# Substitutions in a nanobody directed at RlpA

The target is the probable endolytic peptidoglycan transglycosylase RlpA from Bacteroidota, possibly one domain of it: MKKFLYLFVTIIVFTSCGKYVTKTGKASYYSDNLRGNKTANGERYQPSEYTAAHKKLPFNTTVKVTNLNNNKTVTVRINDRGPYVSGRIIDLSKAAAKELGMLNSGVVNVKIKYKRKNQ

The starting nanobody, numbered sequentially along its chain, is: QVQLVESGGGVVQAGGSLRLSCAASGSGFTILAMAWYRQAPGNVRRLVAAIDASDGTTNYEDSVRGRFTISRDNAENTVSLQMNSLKPEDTAIYYCNVLALDLGDGGVFKSWGQGTQVTVSS

Backbone model:
């Protein structure tokens, strides 16, 4: 019973963790001028929230972002679309960019990690 | 600030064509990308097509690929959307969008046009 439960829990953990996807590219952050503007999912942008734009990930996907210059990380939720700029893979809220230590640089190289939904 | 002026919407029969145009003006920014979004009643705004301002790379929503073409006139900061083989499900308000670098605070911002109605009758 306990060994079967542990095996069942192990299978669930593997299934729940799924395959993670890692991508690299450039990130920028939102100007304060966007405060209160609607994002692509219909929410209003709040600079103090940990949110981001991505070209294709489903809304509300959780993404771990690593600034490759300083190894700082932040976790964000996708609530917007874009950036449709070559080489850029994510635009971050002001709070997320501040936590990544990127406000002085403006644009930084990042790694993003997220859980892929199984087919 | 960015001002966006859209034109070209209207009513058209299924199978017809329309061309949308949007001109961006103002100062204090650098345009990074231009795009068209659309919003049907009761839905969120969704990307239709986007174009990178520097290298011209395009992105299309799957349902419009092969029917719609986004293009940009670099000299006038104007983006156009040629919409061919229009279908009733293309009926929506179409919004011009700009992604720009704010030269004042170093962040990026989006600016939106007022929207132009496209209605495709069967």
């Amino acid at each position: 019973m306990k060994k079967f439960l542990y095996l069942f829990v192990t299978i669930i953990v593997f299934t729940s963790c799924g395959k993670y996807v890692t991508k690299t590219g450039k990130a920028s952050y939102y100007s304060d001028n966007l405060r209160g503007n609607k994002t692509a999912n219909g929410e209003r942008y709040q600079p103090s929230e940990y949110t981001a734009a991505h070209k294709k990930l489903p809304f509300n996907t959780t993404v771990k972002v690593t600034n490759l210059n300083n190894n700082k990380t932040v976790t964000v939720r996708i609530n917007d679309r874009g950036p449709y700029v070559s080489g850029r893979i994510i635009d971050l809220s002001k709070a997320a960019a501040k936590e990544l230590g990127m406000l002085n640089s403006g644009v930084v190289n990042v790694k993003i990690k997220y859980k892929r939904k199984n087919q | 600030q960015v001002q966006l002026v859209e034109s070209g919407g209207g009513v058209v029969q299924a199978g017809g064509s329309l061309r949308l145009s949007c001109a961006a003006s103002g100062s204090g920014f650098t345009i990074l990308a231009m795009a068209w979004y659309r919003q049907a009643p009761g839905n969120v705004r969704r990307l239709v097509a986007a174009i990178d301002a520097s290298d011209g790379t395009t992105n299309y929503e799957d349902s419009v690929r092969g029917r719609f073409t986004i293009s940009r006139d670099n000299a006038e900061n104007t983006v156009s959307l040629q919409m061919n083989s229009l279908k009733p499900e293309d009926t929506a308000i179409y919004y011009c969008n700009v992604l720009a670098l704010d030269l004042g605070d170093g962040g990026v911002f989006k600016s939106w046009g007022q929207g132009t109605q496209v209605t495709v009758s069967s």

All structures and outcomes here are computed predictions, and binding has not been measured.

Mutant 1. The nanobody's CDR3 loop takes methionine in place of Gly106 and aspartate in place of Lys110. Predicted affinity decreases sharply, and the starting design remains the running best. Gly106 only grazes target Tyr29, but Lys110 forms a salt bridge with target Asp80 and a hydrogen bond to the backbone of target Arg81. The mutant cannot be placed reliably on the target, so its contacts are unknown. An acid facing Asp80 is a plausible cause, although the methionine may contribute.

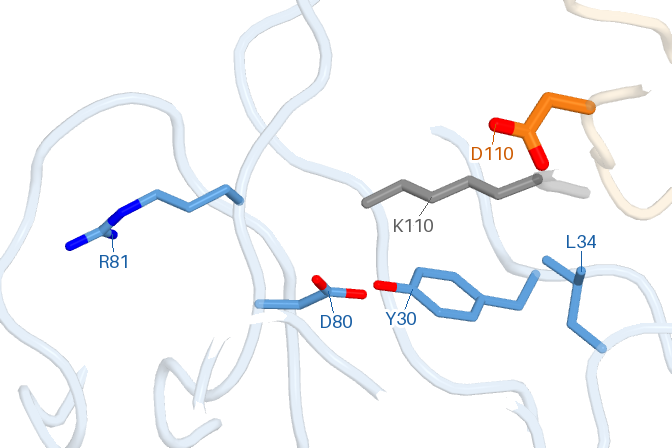
Aspartate in place of Lys110, with the old side chain gray, the new one orange, and target Tyr30, Leu34, Asp80 and Arg81 blue. These views use one predicted model apiece and draw its polar contacts as dashes; the discussion ignores those that don't recur across predictions.

Mutant 2. Glutamate in place of Asp52 in CDR2, together with arginine in place of Lys110, is strongly disfavored by the calculation. Asp52 hydrogen-bonds to both the backbone and the side chain of target Ser86, while Lys110 pairs with target Asp80. Both substitutions preserve charge, yet no dependable complex emerges. Since both lengthen the side chain, reach and geometry probably matter at one or both sites.

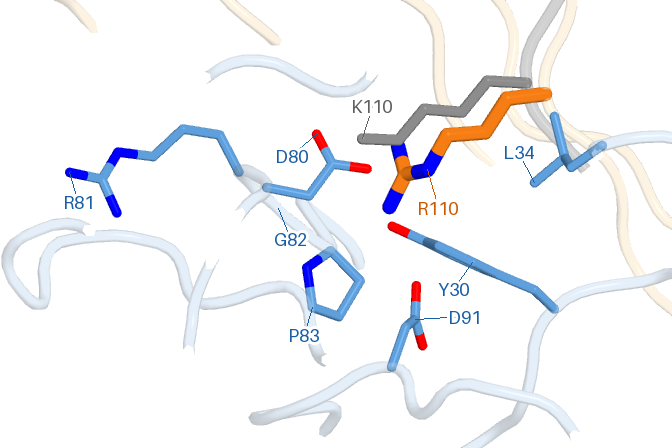
Arginine in place of Lys110, laid onto the earlier design's pose near target Tyr30, Asp80 and Arg81.

Mutant 3. With threonine in place of Val108 and valine in place of Phe109, the nanobody is far less likely to bind, by the model. In the running best, these CDR3 residues rest against target Tyr30 and Leu34, respectively, and the backbone of Val108 hydrogen-bonds to the backbones of target Tyr29 and Ser31. The mutant's position is uncertain. Adding a hydroxyl and removing a ring could each weaken the nonpolar packing, but their effects cannot be separated.

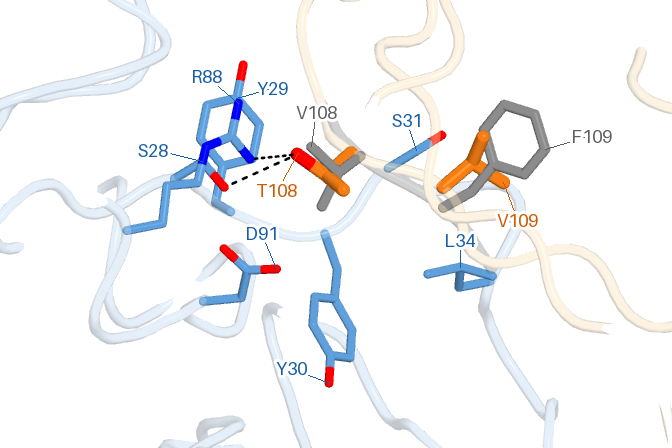
Threonine in place of Val108 and valine in place of Phe109, with target Tyr29, Tyr30, Ser31 and Leu34.

Mutant 4. This mutant carries phenylalanine in place of Leu32 in CDR1, with methionine in place of Leu99 and glutamine in place of Asp105 in CDR3. The combination is expected to reduce affinity greatly. Beforehand, Leu32 lies at the fringe of target Val85 and Arg88, Leu99 sits against target Pro83, and Asp105 hydrogen-bonds to target Ser31 and the backbone of target Asp32. There is no trustworthy arrangement afterward, and the contacts do not identify which substitution is responsible.

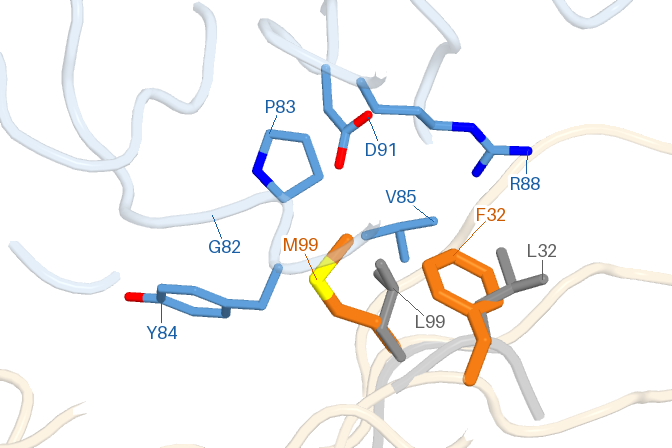
Methionine in place of Leu99 and phenylalanine in place of Leu32, with target Pro83, Val85 and Arg88.

Mutant 5. Proline in place of Val108 is predicted to be very harmful. The valine pairs its backbone with those of target Tyr29 and Ser31, much as neighboring strands do in a sheet. Proline has no amide hydrogen to donate, and its ring restricts the shape of the chain. The model finds no convincing placement for this single mutant, and disruption of the backbone pairing is the likely reason.

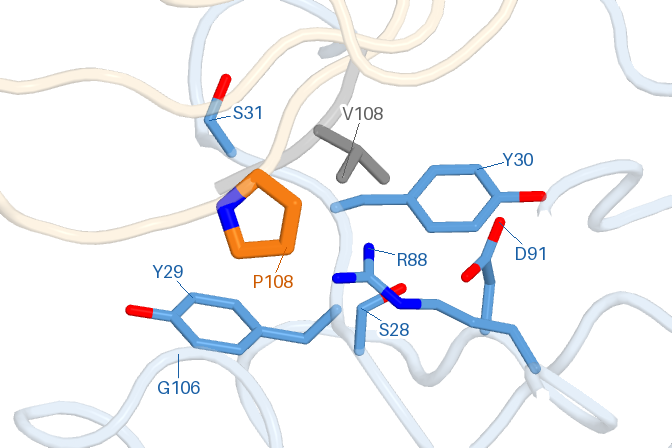
Proline in place of Val108, beside target Ser28, Tyr29, Tyr30 and Ser31.

Mutant 6. CDR3 takes glutamate in place of Asp105 and serine in place of Gly107. Predicted affinity increases, and this mutant becomes the running best. Glu105 keeps a hydrogen bond to target Ser31 but gives up the one to the backbone of target Asp32. Ser107 settles against target Tyr29 and Ser31, which the glycine scarcely reaches. Elsewhere, binder Lys110 gains a hydrogen bond to target Tyr30, and framework Arg45 makes a backbone bond with target Ala40 while approaching the like charge of target Lys38. Binder Thr57 and Asp102 lose their hydrogen bonds to the target. A closer fit along target Tyr29 to Ser31 may outweigh these losses, though neither substitution can be credited alone.

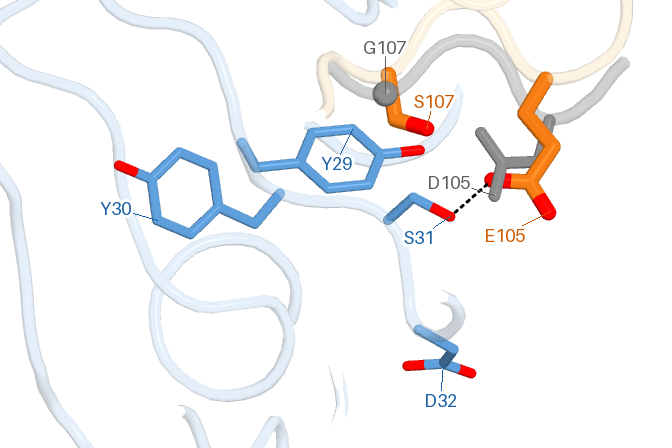
Glutamate in place of Asp105 and serine in place of Gly107, with target Tyr29, Tyr30, Ser31 and Asp32.

Mutant 7. Asparagine in place of Asp102, serine in place of Glu105 and arginine in place of Ser107 are together strongly disfavored by the calculation. In the running best, Asp102 has only marginal contact with target Asn33, Glu105 bonds to target Ser31, and Ser107 lies against target Tyr29 and Ser31. The new contacts cannot be assigned with confidence. Arginine may be too bulky for position 107, or serine too short to replace the glutamate.

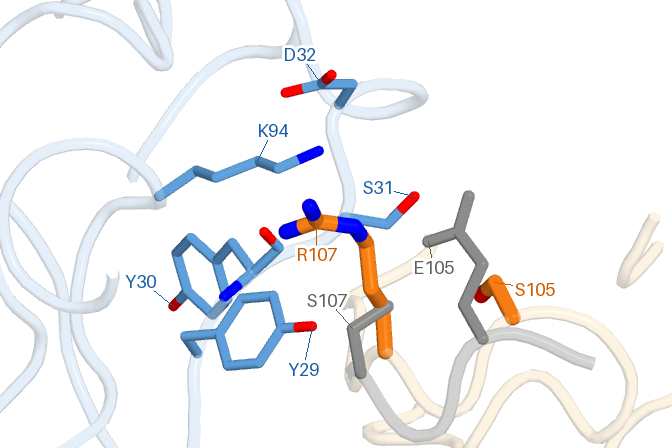
Arginine in place of Ser107 and serine in place of Glu105, laid onto the earlier design's pose near target Tyr29, Ser31 and Lys94.

Mutant 8. Phenylalanine in place of Ile51 in CDR2, with arginine in place of Lys110, is expected to reduce affinity greatly. Ile51 hardly meets target Tyr84, whereas Lys110 now lies along target Tyr30 and bonds to it, as well as to target Asp80 and the Arg81 backbone. No reliable complex is obtained. Arginine's broad, flat end may fit poorly among partners arranged around a lysine, although the added ring could also disturb CDR2.

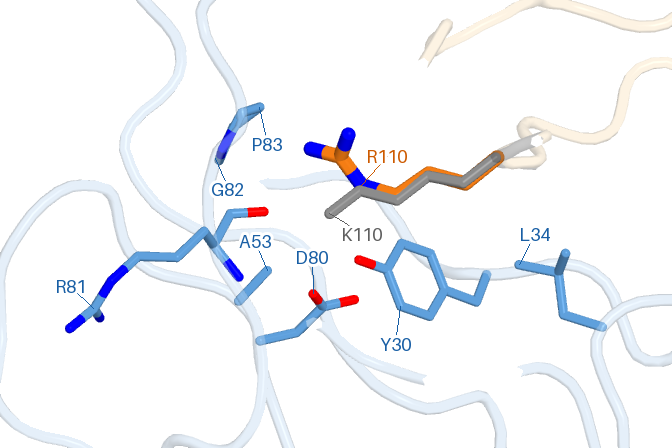
Arginine in place of Lys110, superimposed on the earlier design's pose with target Tyr30, Leu34, Asp80 and Arg81.

Mutant 9. With tyrosine in place of Phe109, the nanobody is less likely to bind, by the model. Either ring rests on target Leu34, and the added hydroxyl finds no hydrogen-bond partner on the target. Neighboring Lys110 loses its packing against target Tyr30, and binder Arg45 loses both its bond to target Ala40 and its proximity to target Lys38. The cost may come from these indirect shifts, since the local contact does not explain it. Phenylalanine is retained.

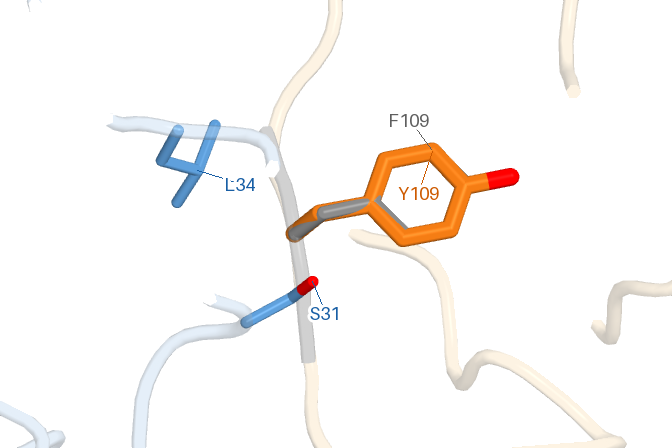
Tyrosine in place of Phe109, with target Ser31 and Leu34.

Mutant 10. CDR3 receives valine in place of Leu99, isoleucine in place of Ser107 and isoleucine in place of Val108. Predicted affinity decreases steeply. Leu99 ordinarily meets target Pro83, while Ser107 and Val108 lie along target Ser28 to Ser31. The mutant has no well-defined position there. Valine may fall short of Pro83, or the larger isoleucines may crowd the backbone pairing.

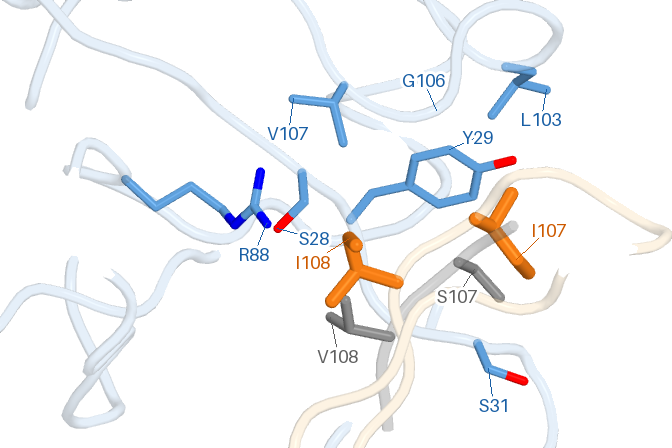
Isoleucine in place of both Val108 and Ser107, with target Ser28, Tyr29 and Ser31.

Mutant 11. Tyrosine in place of Leu32 and tyrosine in place of Ser107 are jointly predicted to be very harmful. Leu32 only brushes target Val85 and Arg88, while Ser107 fits against target Tyr29 and Ser31. The model cannot say where the new rings would lie. Limited room at position 107 would agree with the arginine and isoleucine mutants, but each of these large residues comes with other substitutions.

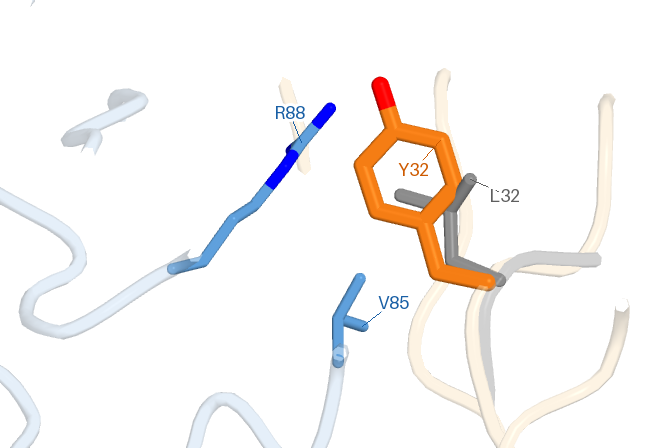
Tyrosine in place of Leu32, laid onto the earlier design's pose beside target Val85 and Arg88.

Mutant 12. Leucine in place of Ala50 in CDR2 and arginine in place of Lys110 make the nanobody far less likely to bind, by the model. The small Ala50 side chain abuts target Tyr84, where leucine might clash, and Lys110 links target Tyr30, Asp80 and Arg81. This is the third arginine mutant at position 110 to yield no credible complex. The accompanying substitution differs each time, which casts suspicion on arginine without isolating it.

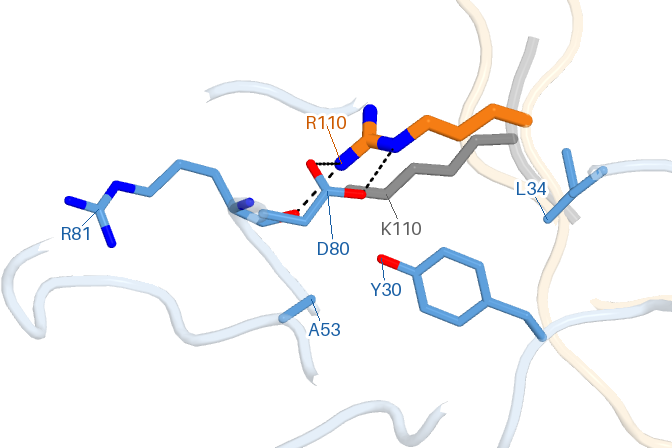
Arginine in place of Lys110, with target Tyr30, Leu34, Ala53, Asp80 and Arg81.

Mutant 13. Tyrosine in place of Leu99 is expected to enhance affinity, and it is carried into the running best. Leucine offers only nonpolar contact with target Pro83. Tyrosine keeps that contact, extends it to target Val85 and Asp91, and hydrogen-bonds to target Ser28 and Asp91. Binder Ala33 and Tyr37 lose their packing against target Tyr84 and Arg81, respectively, and binder Arg45 is no longer close to target Lys38. The gain belongs to this one substitution, probably because the ring covers nonpolar surface while carrying a hydroxyl to polar partners.

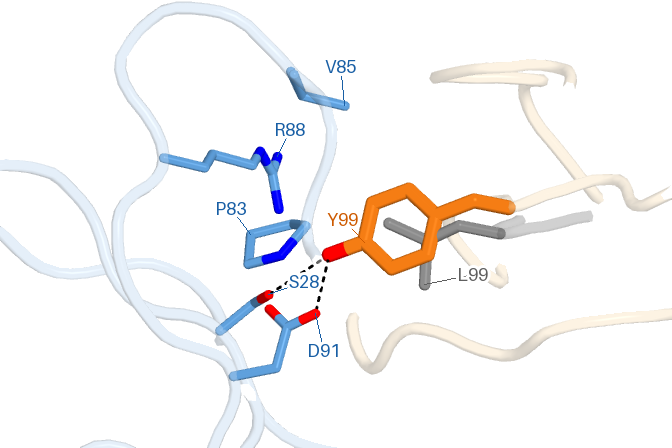
Tyrosine in place of Leu99, among target Ser28, Pro83, Val85, Arg88 and Asp91.

Mutant 14. Glutamate in place of Leu32 in CDR1 is combined with glutamate in place of Asp55 and tyrosine in place of Thr57 in CDR2. The set is favored by the calculation and becomes the running best. Glu32 turns a marginal contact with target Arg88 into a salt bridge. Asp55 and Thr57 both hydrogen-bond to target Ser86 in the preceding design. Glu55 has no persistent contact, while Tyr57 spreads over target Lys55, Tyr84, Val85 and Ser86. Binder Asp52 loses its bond to the Ser86 side chain, but binder Tyr99, Glu105 and Lys110 gain contacts with target Arg88, Tyr29 and Tyr30, respectively. The charge pair and broader packing plausibly repay the lost hydrogen bonds, although the share of each substitution is unknown.

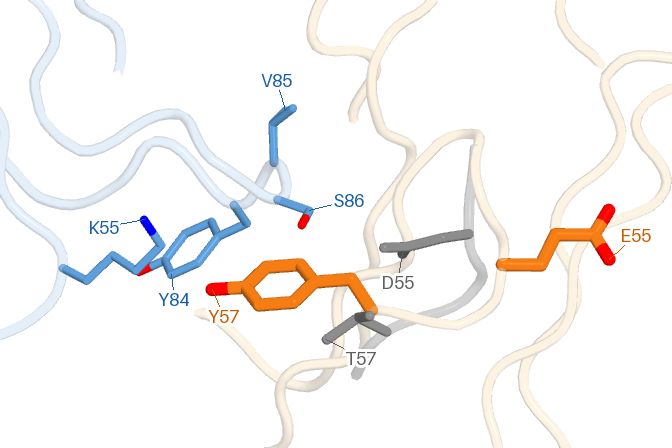
Tyrosine in place of Thr57 and glutamate in place of Asp55, with target Lys55, Tyr84, Val85 and Ser86.

Mutant 15. CDR3 takes isoleucine in place of Leu101 and asparagine in place of Val108. Predicted affinity decreases, and neither substitution is kept. Position 101 makes little contact with either side chain. Asn108 preserves the backbone pairing and adds hydrogen bonds to target Ser28 and the backbone of target Tyr29, but lacks valine's packing against target Ser28 and Tyr30. Binder Lys110 also loses its hold on Tyr30 and its salt bridge to target Asp80. The added hydrogen bonds apparently fail to compensate.

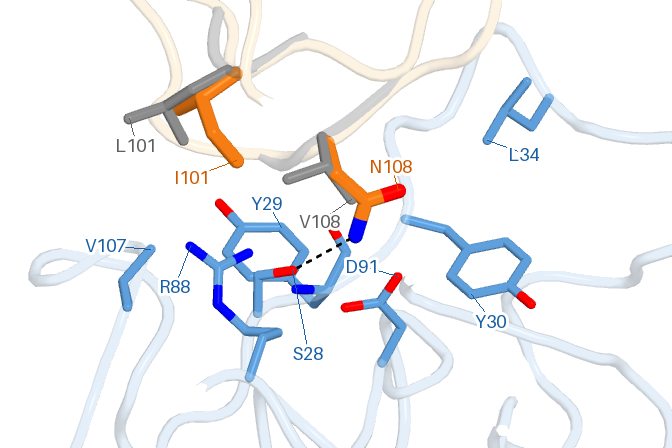
Asparagine in place of Val108 and isoleucine in place of Leu101, with target Ser28, Tyr29, Tyr30, Arg88 and Val107.

The best design overall is mutant 14, whose predicted affinity is far above that of the starting nanobody. It carries Glu32, Glu55, Tyr57, Tyr99, Glu105 and Ser107, and its interface is modelled with confidence.

Its sequence is: QVQLVESGGGVVQAGGSLRLSCAASGSGFTIEAMAWYRQAPGNVRRLVAAIDASEGYTNYEDSVRGRFTISRDNAENTVSLQMNSLKPEDTAIYYCNVYALDLGEGSVFKSWGQGTQVTVSS

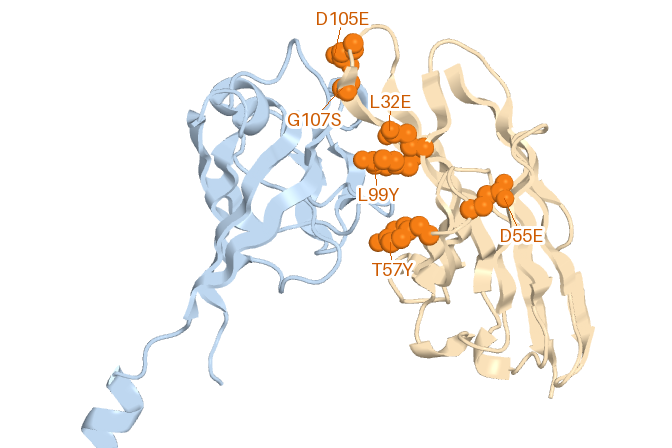
The final complex, with the target pale blue, the nanobody pale orange, and side chains that differ from the start as orange spheres.

The predictions favor a binder whose CDR3 pairs its backbone with target Tyr29 and Ser31. Valine suits position 108, where it also packs against target Tyr30, and it is best flanked by a small serine at 107 and phenylalanine at 109, with glutamate at 105. Lysine at 110 joins target Tyr30 to Asp80. Tyrosine at 99, the one gain traced to a single substitution, combines packing against target Pro83 and Val85 with hydrogen bonds to target Ser28, Arg88 and Asp91. Around target Tyr84 and Ser86, the favored design retains binder Leu47, Ala50, Asp52 and Asn59 and adds an aromatic ring at 57, while an acid at 32 faces target Arg88.

The calculation argues most directly against proline at binder position 108 and, less severely, tyrosine at 109. On the weaker evidence of combined substitutions, it also disfavors aspartate or arginine at 110, bulky residues at 107, and polar or larger replacements for Val108.